# Mutating a minibinder against flagellin

The target was flagellin from Gammaproteobacteria: MISVNQQSSSLSFIEQQRQRQEEAQEQLSSARRINRAADDPAGLQISERLTSQINGDRQLSVNAQDQINLNNVQEASLSAISDSLQRANELSVQSGSAFNDPNAIQGELDQLTEQVNAIAGEALGDPNFLSGLDASDPAATQAALETAFESVSQQATALGADSNSLGSQVSTYETSVVNVSASRSRIQDTDFGQASSEQKQAEAQLQAAIITRREEDSRRGLLVNQLV

The starting binder was: RRRRRSEEEAEEQLEEQLEQLEELKEQLQRLLDSNGSSSLTRLRRQQIEFQDEGIEDVRALMARASGDDLEDVADLADALIAKVQDLLQW

The predicted pose of the binder on its target:
């Protein structure tokens, strides 16, 4: 049985992704430092700094994409508000007709206003986006709706411009990851060759020291009882 | 001699890149100061702080790098220049 509660919060999901990214970066940097510190300290330091840049670029790309996704949610909310404002404008024109029930029109205007403010409160942080509308005063209602449409248009334009800028930044971070990774691979390929050769030499020296120590113990002829 | 001359050219290139990065960093700081504090500015501040760390990495690595490593540090500087220039378009 799958728990829906663990997957339903967008803020919790974003925090989990950020934590996984930080943990992966930390583990990778630690493993590379351990493997290379004794072999080439200067090349290792450069490789560590390049790895930090790559990991940071990936995280900043994820953060920018998360903001674009949030902007898309807010744009969808603005579109839903615009649809409700269009319906309210239609009703304000209808209220001038002798064939329409002004009380029914007022009821629907109140419901649309409540709906708009609920959406704006939840998605945009503005629970008082639209003032109460009055079916008996179509001119004032239409003026309020024109102000609301202008606010929707301005916010949608700003979100679109911000998303375009963030999209450019994602592309730039991805290009940086590719280019910096190529440089790091050049350093790491060179360091592997040197590290392998030095490791084999160190192993040979250690084996020689062990053999020498065993020969010294044999010449002394001492058998020492060891307490466990 | 040829290796030393190529290394001097790489060092000059890297010095020019660092000067460019410092100028771009000043422009970003003026832009950030003029926009105040908003929720959108928080992401942009994080981006700027990370690029500042990268600029300090270039400076530190230039003091220690030689030979072919200088070209790799110059590649990092170019990536930083591109990222900072893009941030100026926010």
């Amino acid at each position: 049985m799958i728990s829906v509660n663990q997957q339903s919060s967008s803020l919790s999901f974003i925090e989990q992704q950020r934590q996984r990214q930080e943990e992966a970066q930390e583990q990778l940097s630690s493993a590379r430092r351990i493997n290379r510190a004794a072999d080439d300290p200067a090349g290792l330091q450069i490789s560590e700094r390049l790895t930090s840049q790559i990991n940071g670029d990936r995280q900043l790309s994820v953060n920018a994409q998360d903001q674009i996704n949030l902007n898309n949610v807010q744009e969808a909310s603005l579109s839903a508000i615009s649809d409700s404002l269009q319906r309210a404008n239609e009703l304000s024109v209808q209220s001038g007709s002798a064939f329409n029930d002004p009380n029914a029109i007022q009821g629907e205007l109140d419901q649309l206003t409540e709906q708009v403010n609920a959406i704006a409160g939840e998605a945009l942080g503005d629970p008082n986006f639209l003032s109460g509308l009055d079916a008996s005063d179509p001119a004032a209602t239409q003026a309020a709706l024109e102000t609301a449409f202008e606010s929707v248009s301005q916010q949608a334009t700003a979100l679109g411009a911000d998303s375009n800028s963030l999209g450019s930044q994602v592309s730039t971070y991805e290009t940086s990851v590719v280019n910096v990774s190529a440089s790091r691979s050049r350093i790491q390929d060179t360091d592997f060759g040197q590290a392998s050769s030095e490791q084999k030499q160190a192993e040979a020296q250690l084996q020689a020291a062990i053999i020498t120590r065993r020969e010294e113990d044999s010449r002394r002829g001492l058998l020492v009882n060891q307490l466990v | 001699r040829r290796r030393r001359r190529s290394e001097e050219e790489a060092e000059e290139q890297l010095e020019e890149q660092l000067e460019q990065l410092e100028e771009l960093k000043e422009q970003l700081q003026r832009l950030l100061d003029s926009n105040g504090s908003s929720s959108l500015t928080r992401l942009r501040r994080q981006q700027i702080e990370f690029q500042d760390e990268g600029i300090e990495d270039v400076r530190a690595l230039m003091a220690r790098a030689s030979g072919d490593d200088l070209e790799d540090v110059a590649d990092l500087a170019d990536a930083l220049i591109a990222k900072v220039q893009d941030l100026l378009q926010w």

All structures and outcomes here were computed by a predictive model, not measured.

## Trial 1: histidine in place of Gln46, phenylalanine in place of Leu80

Gln46, on the binder's second helix, lay against target Leu60 and hydrogen-bonded to target Asn63. Leu80, on the third helix, grazed target Gln53. The pair was predicted to be strongly deleterious, and the model could not place the binder reliably. Either ring may have been difficult to accommodate.

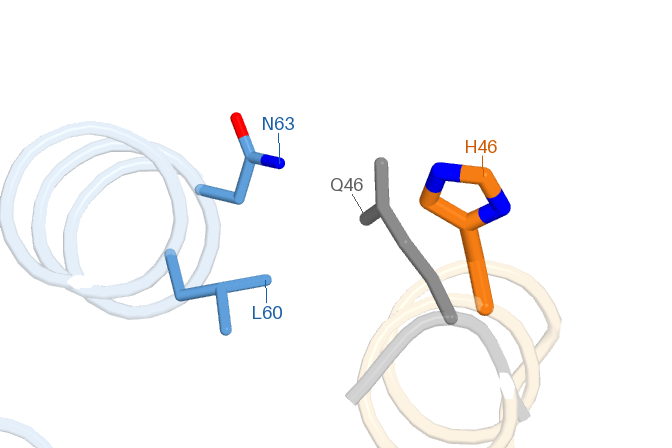
Histidine in place of Gln46, overlaid on the earlier pose near target Leu60 and Asn63, with the old side chain gray, the new one orange and target residues blue. Throughout, dashed lines are the polar contacts of just the one model drawn; the discussion ignores those that don't recur across predictions.

## Trial 2: glutamate in place of Gln46, leucine in place of Gln51

Gln46 supplied the hydrogen bond to target Asn63, while Gln51 brushed target Leu60 and Tyr173. This variant came out far behind in the prediction, with no dependable pose. Glutamate lacks glutamine's hydrogen-bond donor, which may have mattered, though either mutation could have been responsible.

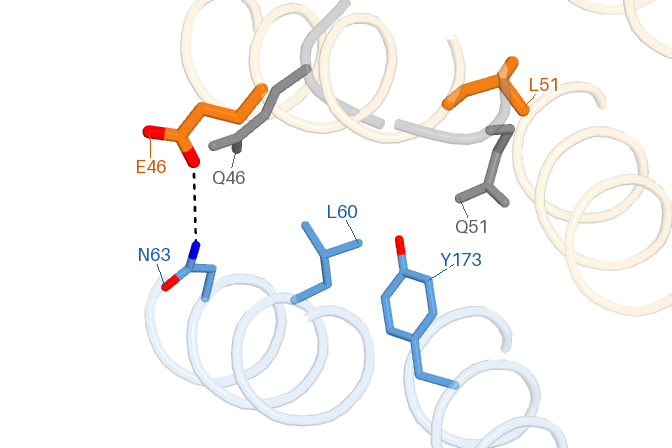
Glutamate and leucine in place of Gln46 and Gln51, near target Leu60, Asn63 and Tyr173.

## Trial 3: tyrosine in place of Gln47, glycine in place of Asp69

Binder Gln47 hydrogen-bonded to target Gln169 and Tyr173, and Asp69 rested on target Ile46. The prediction put the variant far behind and left its position uncertain. Tyrosine may have been unable to reproduce those bonds, and glycine tends to destabilize helices.

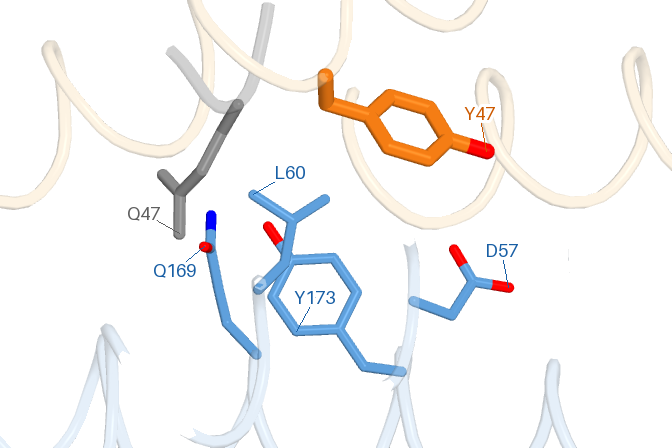
Tyrosine in place of Gln47, near target Asp57, Leu60, Gln169 and Tyr173.

## Trial 4: asparagine in place of Asp57, glutamate in place of Asp69

The binder's Asp57 formed a salt bridge with target Arg49, and Asp69 touched target Ile46. These mutations were predicted to be highly deleterious, yielding no trustworthy complex. Asparagine keeps aspartate's shape without its charge, so losing the bridge was one plausible cause.

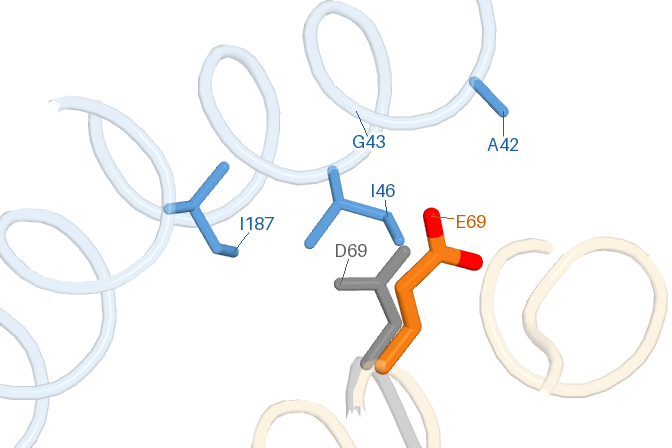
Glutamate in place of Asp69, overlaid on the earlier pose near target Ala42, Ile46 and Ile187.

## Trial 5: lysine in place of Arg44, glutamine in place of Asp57

Both original residues made salt bridges, binder Arg44 with target Asp162 and binder Asp57 with target Arg49. Again the variant fell far behind in the prediction, without a reliable pose. Neutralizing position 57 may have hurt here too, although lysine's effect could not be separated.

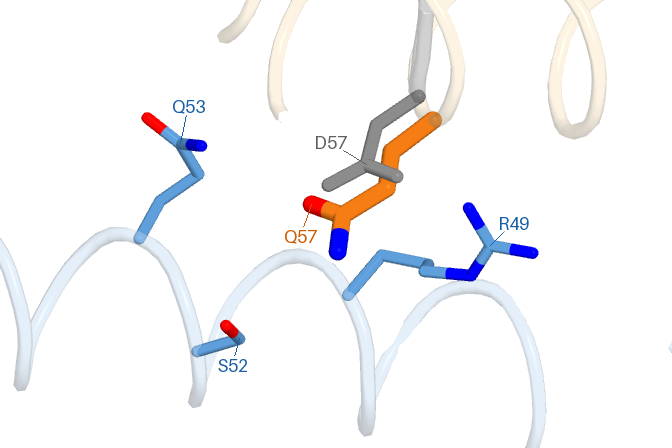
Glutamine in place of Asp57, overlaid on the earlier pose near target Arg49, Ser52 and Gln53.

## Trial 6: serine in place of Arg44, leucine in place of Phe50

Arg44 paired with target Asp162, while Phe50 covered target Gln53, Gly56 and Leu60. The predicted effect was severely deleterious. The binder shifted, Ser44 found no lasting partner, and Leu50 retained target Gln53 and Gly56 but missed Leu60. Binder Gln46 also lost its contacts, suggesting that this end of the interface had loosened.

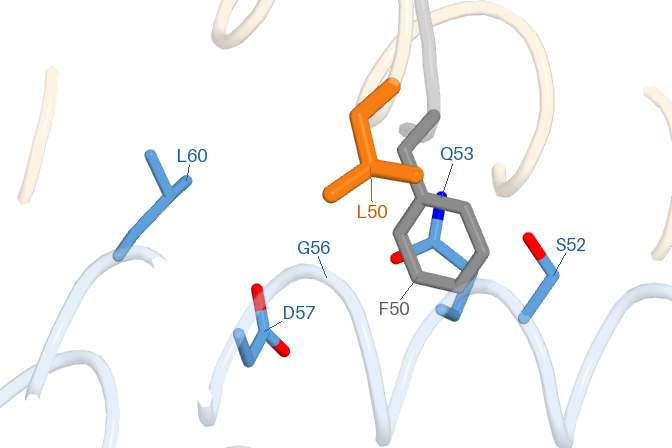
Leucine in place of Phe50, with the old binder overlaid on the new pose near target Gln53, Gly56 and Leu60.

## Trial 7: histidine in place of Gly54, tryptophan in place of Lys83

Gly54 only skimmed target Gln53. Lys83 hydrogen-bonded to that glutamine, formed a salt bridge with target Asp57, and lay along target Thr172, Tyr173 and Ser176. The variant finished far behind in the prediction and could not be positioned reliably. Added bulk or the missing charge could have been responsible.

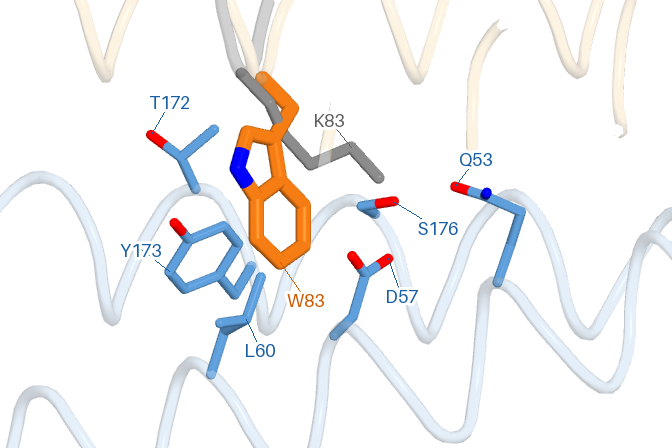
Tryptophan in place of Lys83, overlaid on the earlier pose near target Gln53, Asp57, Thr172 and Tyr173.

## Trial 8: phenylalanine in place of Leu43, tryptophan in place of Leu80

Leu43 nestled against target Asn63, Ala64 and Gln67, whereas Leu80 hardly reached target Gln53. Enlarging both was predicted to be strongly deleterious. No dependable arrangement emerged, perhaps because the rings crowded the helices.

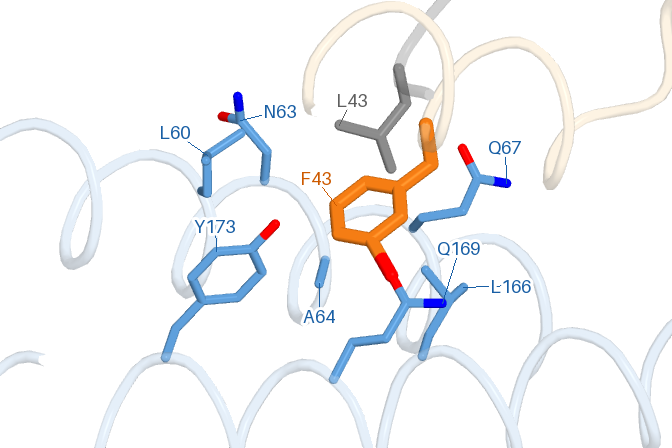
Phenylalanine in place of Leu43, near target Asn63, Ala64 and Gln67.

## Trial 9: leucine in place of Ala82, glutamate in place of Asp86

Ala82 lightly touched target Thr172, and Asp86 hydrogen-bonded to target Ser168 and Thr172. The prediction left this pair far behind, its placement unresolved. Glutamate preserved the charge, so the trouble may have been its longer reach or leucine's bulk.

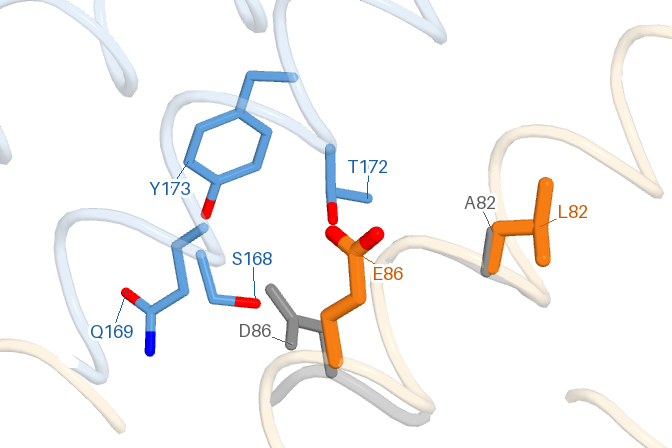
Leucine and glutamate in place of Ala82 and Asp86, overlaid on the earlier pose near target Ser168 and Thr172.

## Trial 10: serine in place of Arg44, tyrosine in place of Asp72

Arg44 bridged to target Asp162. Asp72 bridged to target Arg186 and contacted Ser183 and Ile187. A large deleterious effect was predicted. Tyr72 lay against target Arg186 and Ile187 and hydrogen-bonded to Thr190, but both salt bridges vanished. As in trial 6, binder Leu43 lost target Gln67 and binder Gln46 lost target Asn63, possibly through the shared serine mutation.

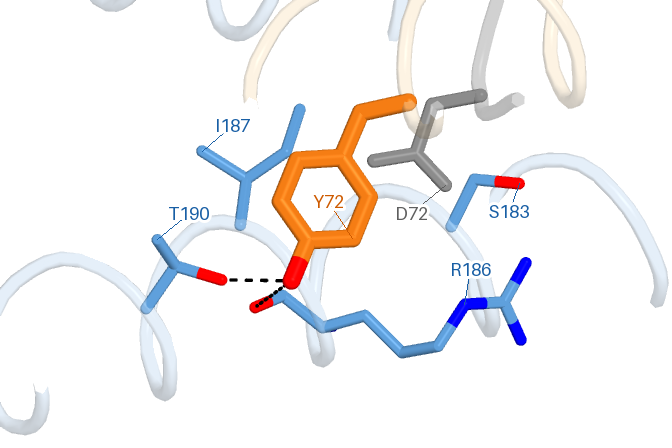
Tyrosine in place of Asp72, near target Ser183, Arg186, Ile187 and Thr190.

## Trial 11: alanine in place of Arg44, arginine in place of Lys83

Arg44 and Lys83 paired with target Asp162 and Asp57, respectively. Their replacement came out far behind in the prediction, with no credible pose. Alanine could not form the first bridge, and arginine's broader tip may have fitted poorly at the second.

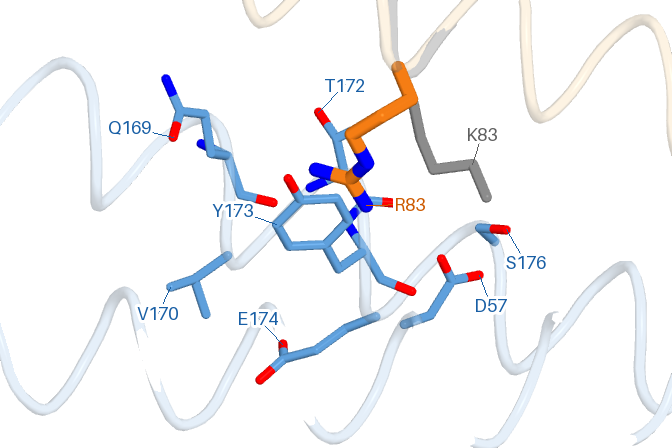
Arginine in place of Lys83, overlaid on the earlier pose near target Asp57, Thr172 and Tyr173.

## Trial 12: leucine in place of Arg44, leucine in place of Lys83

The same two binder residues supplied positive charges opposite target Asp162 and Asp57. The double mutation was predicted to be highly deleterious, and the binding geometry was uncertain. Leucine cannot form salt bridges, a possible explanation, though charge-preserving variants at these positions had also fared badly.

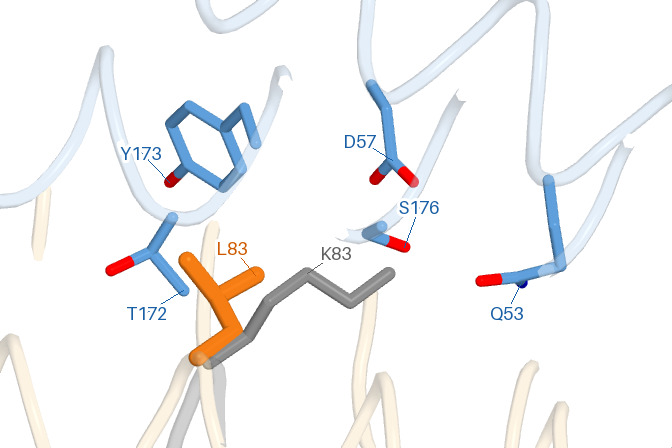
Leucine in place of Lys83, overlaid on the earlier pose near target Gln53, Asp57 and Tyr173.

## Trial 13: histidine in place of Phe50, aspartate in place of Ala60

In the starting binder, still the best design so far, Phe50 covered target Gln53, Gly56 and Leu60, and Ala60 had no regular partner. The pair was predicted to be beneficial, and both mutations were carried forward. His50 preserved that packing and added hydrogen bonds to target Asp57 and the Gln53 backbone. Asp60 formed another salt bridge with target Arg49. A polar ring and an extra acid plausibly suited these charged surroundings, though neither was tested alone.

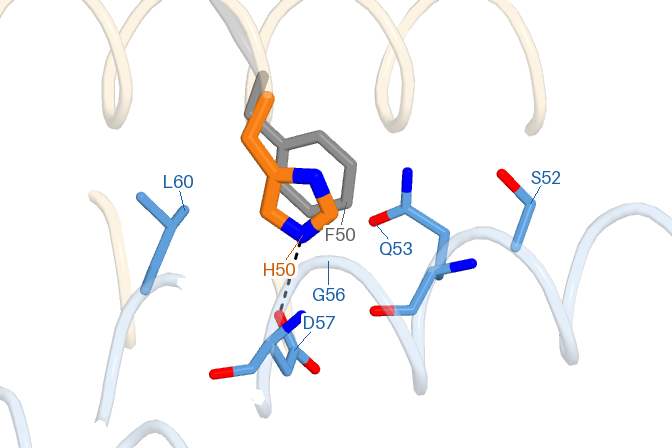
Histidine in place of Phe50, near target Gln53, Gly56, Asp57 and Leu60.

## Trial 14: valine in place of Asp75, methionine in place of Ala79

On the binder's third helix, Asp75 hydrogen-bonded to target Ser183 and bridged to Arg186, while Ala79 touched target Ser176. This variant came out ahead of trial 13 in the prediction and became the best design so far, carrying both mutations forward. Val75 settled against target Asn179 and Val180, and Met79 against Thr175 and Ser176. Nonpolar packing may have outweighed the lost bridge, especially as binder Asp72 still paired with Arg186 and now hydrogen-bonded to Ser183.

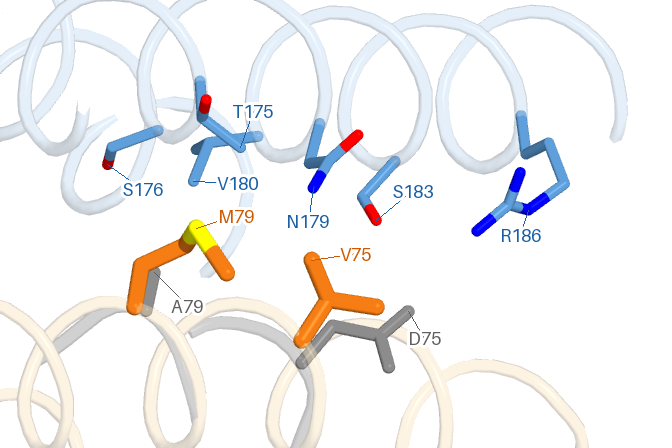
Valine and methionine in place of Asp75 and Ala79, near target Thr175, Ser176, Asn179 and Val180.

## Trial 15: glutamine in place of Glu11, alanine in place of Asp72

Glu11, on the binder's first helix, made no persistent target contact. Asp72 engaged target Ser183, Arg186 and Ile187. The mutations were predicted to be neutral and were not kept. Gln11 likewise had no partner and Ala72 touched only Ile187, suggesting that the bridge to Arg186 was dispensable here.

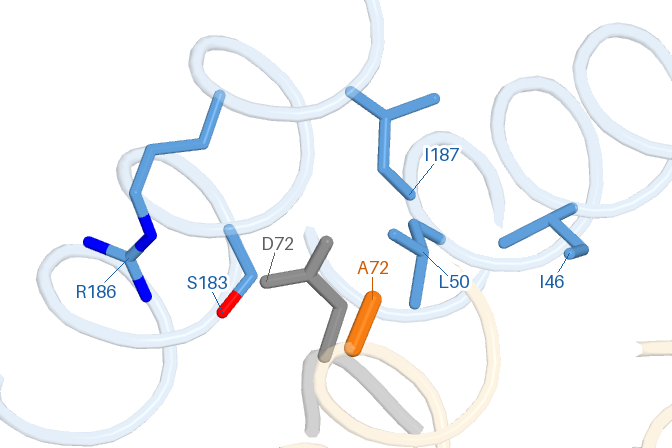
Alanine in place of Asp72, near target Ser183, Arg186 and Ile187.

## Trial 16: valine in place of Asp68, methionine in place of Asp86

Asp68 had no consistent partner, while Asp86 hydrogen-bonded to target Ser168 and Thr172 and touched Gln169. The prediction placed this variant behind trial 14. Val68 reached target Ile187, and Met86 lay against all three of aspartate's partners without the hydrogen bonds. The added packing apparently did not compensate for those bonds or for contacts lost elsewhere, including binder Asp69 with target Ile46.

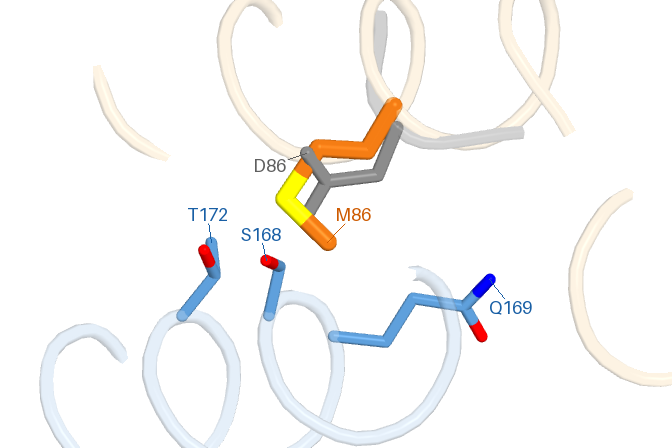
Methionine in place of Asp86, near target Ser168, Gln169 and Thr172.

## Trial 17: leucine in place of Met79, asparagine in place of Trp90

Met79 rested on target Thr175 and Ser176, and the binder's terminal Trp90 grazed target Ser165 and Gln169. Against trial 14, the pair was predicted to be strongly deleterious. Leu79 touched target Asn179 instead, binder Val75 lost that contact, and Asn90 met target Ser165. Branched leucine may have fitted less well than flexible methionine, though losing tryptophan could also have mattered.

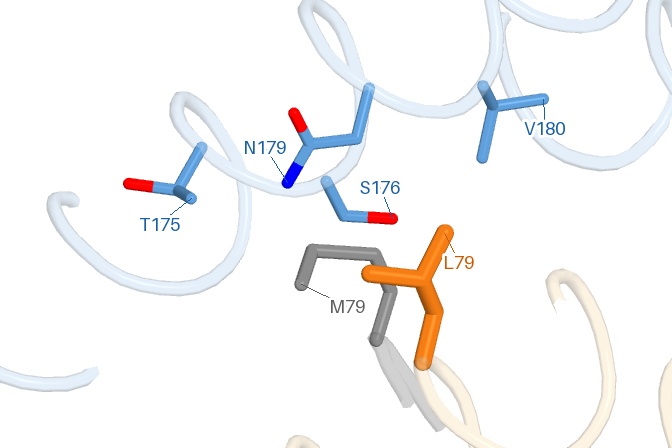
Leucine in place of Met79, near target Thr175, Ser176, Asn179 and Val180.

## What the predictions favored

The best design overall came from trial 14, combining His50, Asp60, Val75 and Met79 in a confidently predicted interface: RRRRRSEEEAEEQLEEQLEQLEELKEQLQRLLDSNGSSSLTRLRRQQIEHQDEGIEDVRDLMARASGDDLEDVAVLADMLIAKVQDLLQW

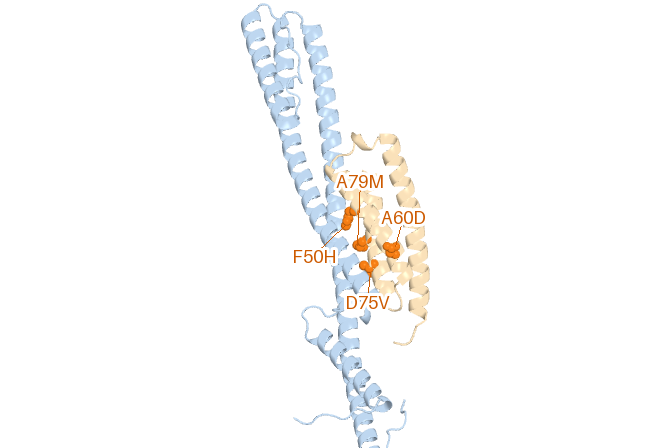
The final complex, with the target pale blue, the binder pale orange and side chains differing from the start shown as orange spheres.

On the binder's second helix, the predictions favored acids at 57 and 60 facing target Arg49, and histidine at 50 combining packing with a hydrogen bond to target Asp57. Glutamines at 46 and 47 supplied hydrogen bonds, while leucines at 43 and 61 provided packing.

On the third helix, they favored nonpolar Val75, Leu76 and Met79, followed by Lys83 opposite target Asp57 and a short acid at 86 for target Ser168 and Thr172. Position 72 tolerated alanine.

Because mutations came in pairs, individual preferences remained inferences. Every variant replacing binder Arg44 fared badly, although its salt bridge was not among the final contacts. The predictions also argued against aromatic bulk at binder positions 43 and 80, neutralizing binder Asp57, and replacing Gln46, Gln47, Asp69, Lys83 or Asp86 with the residues tried.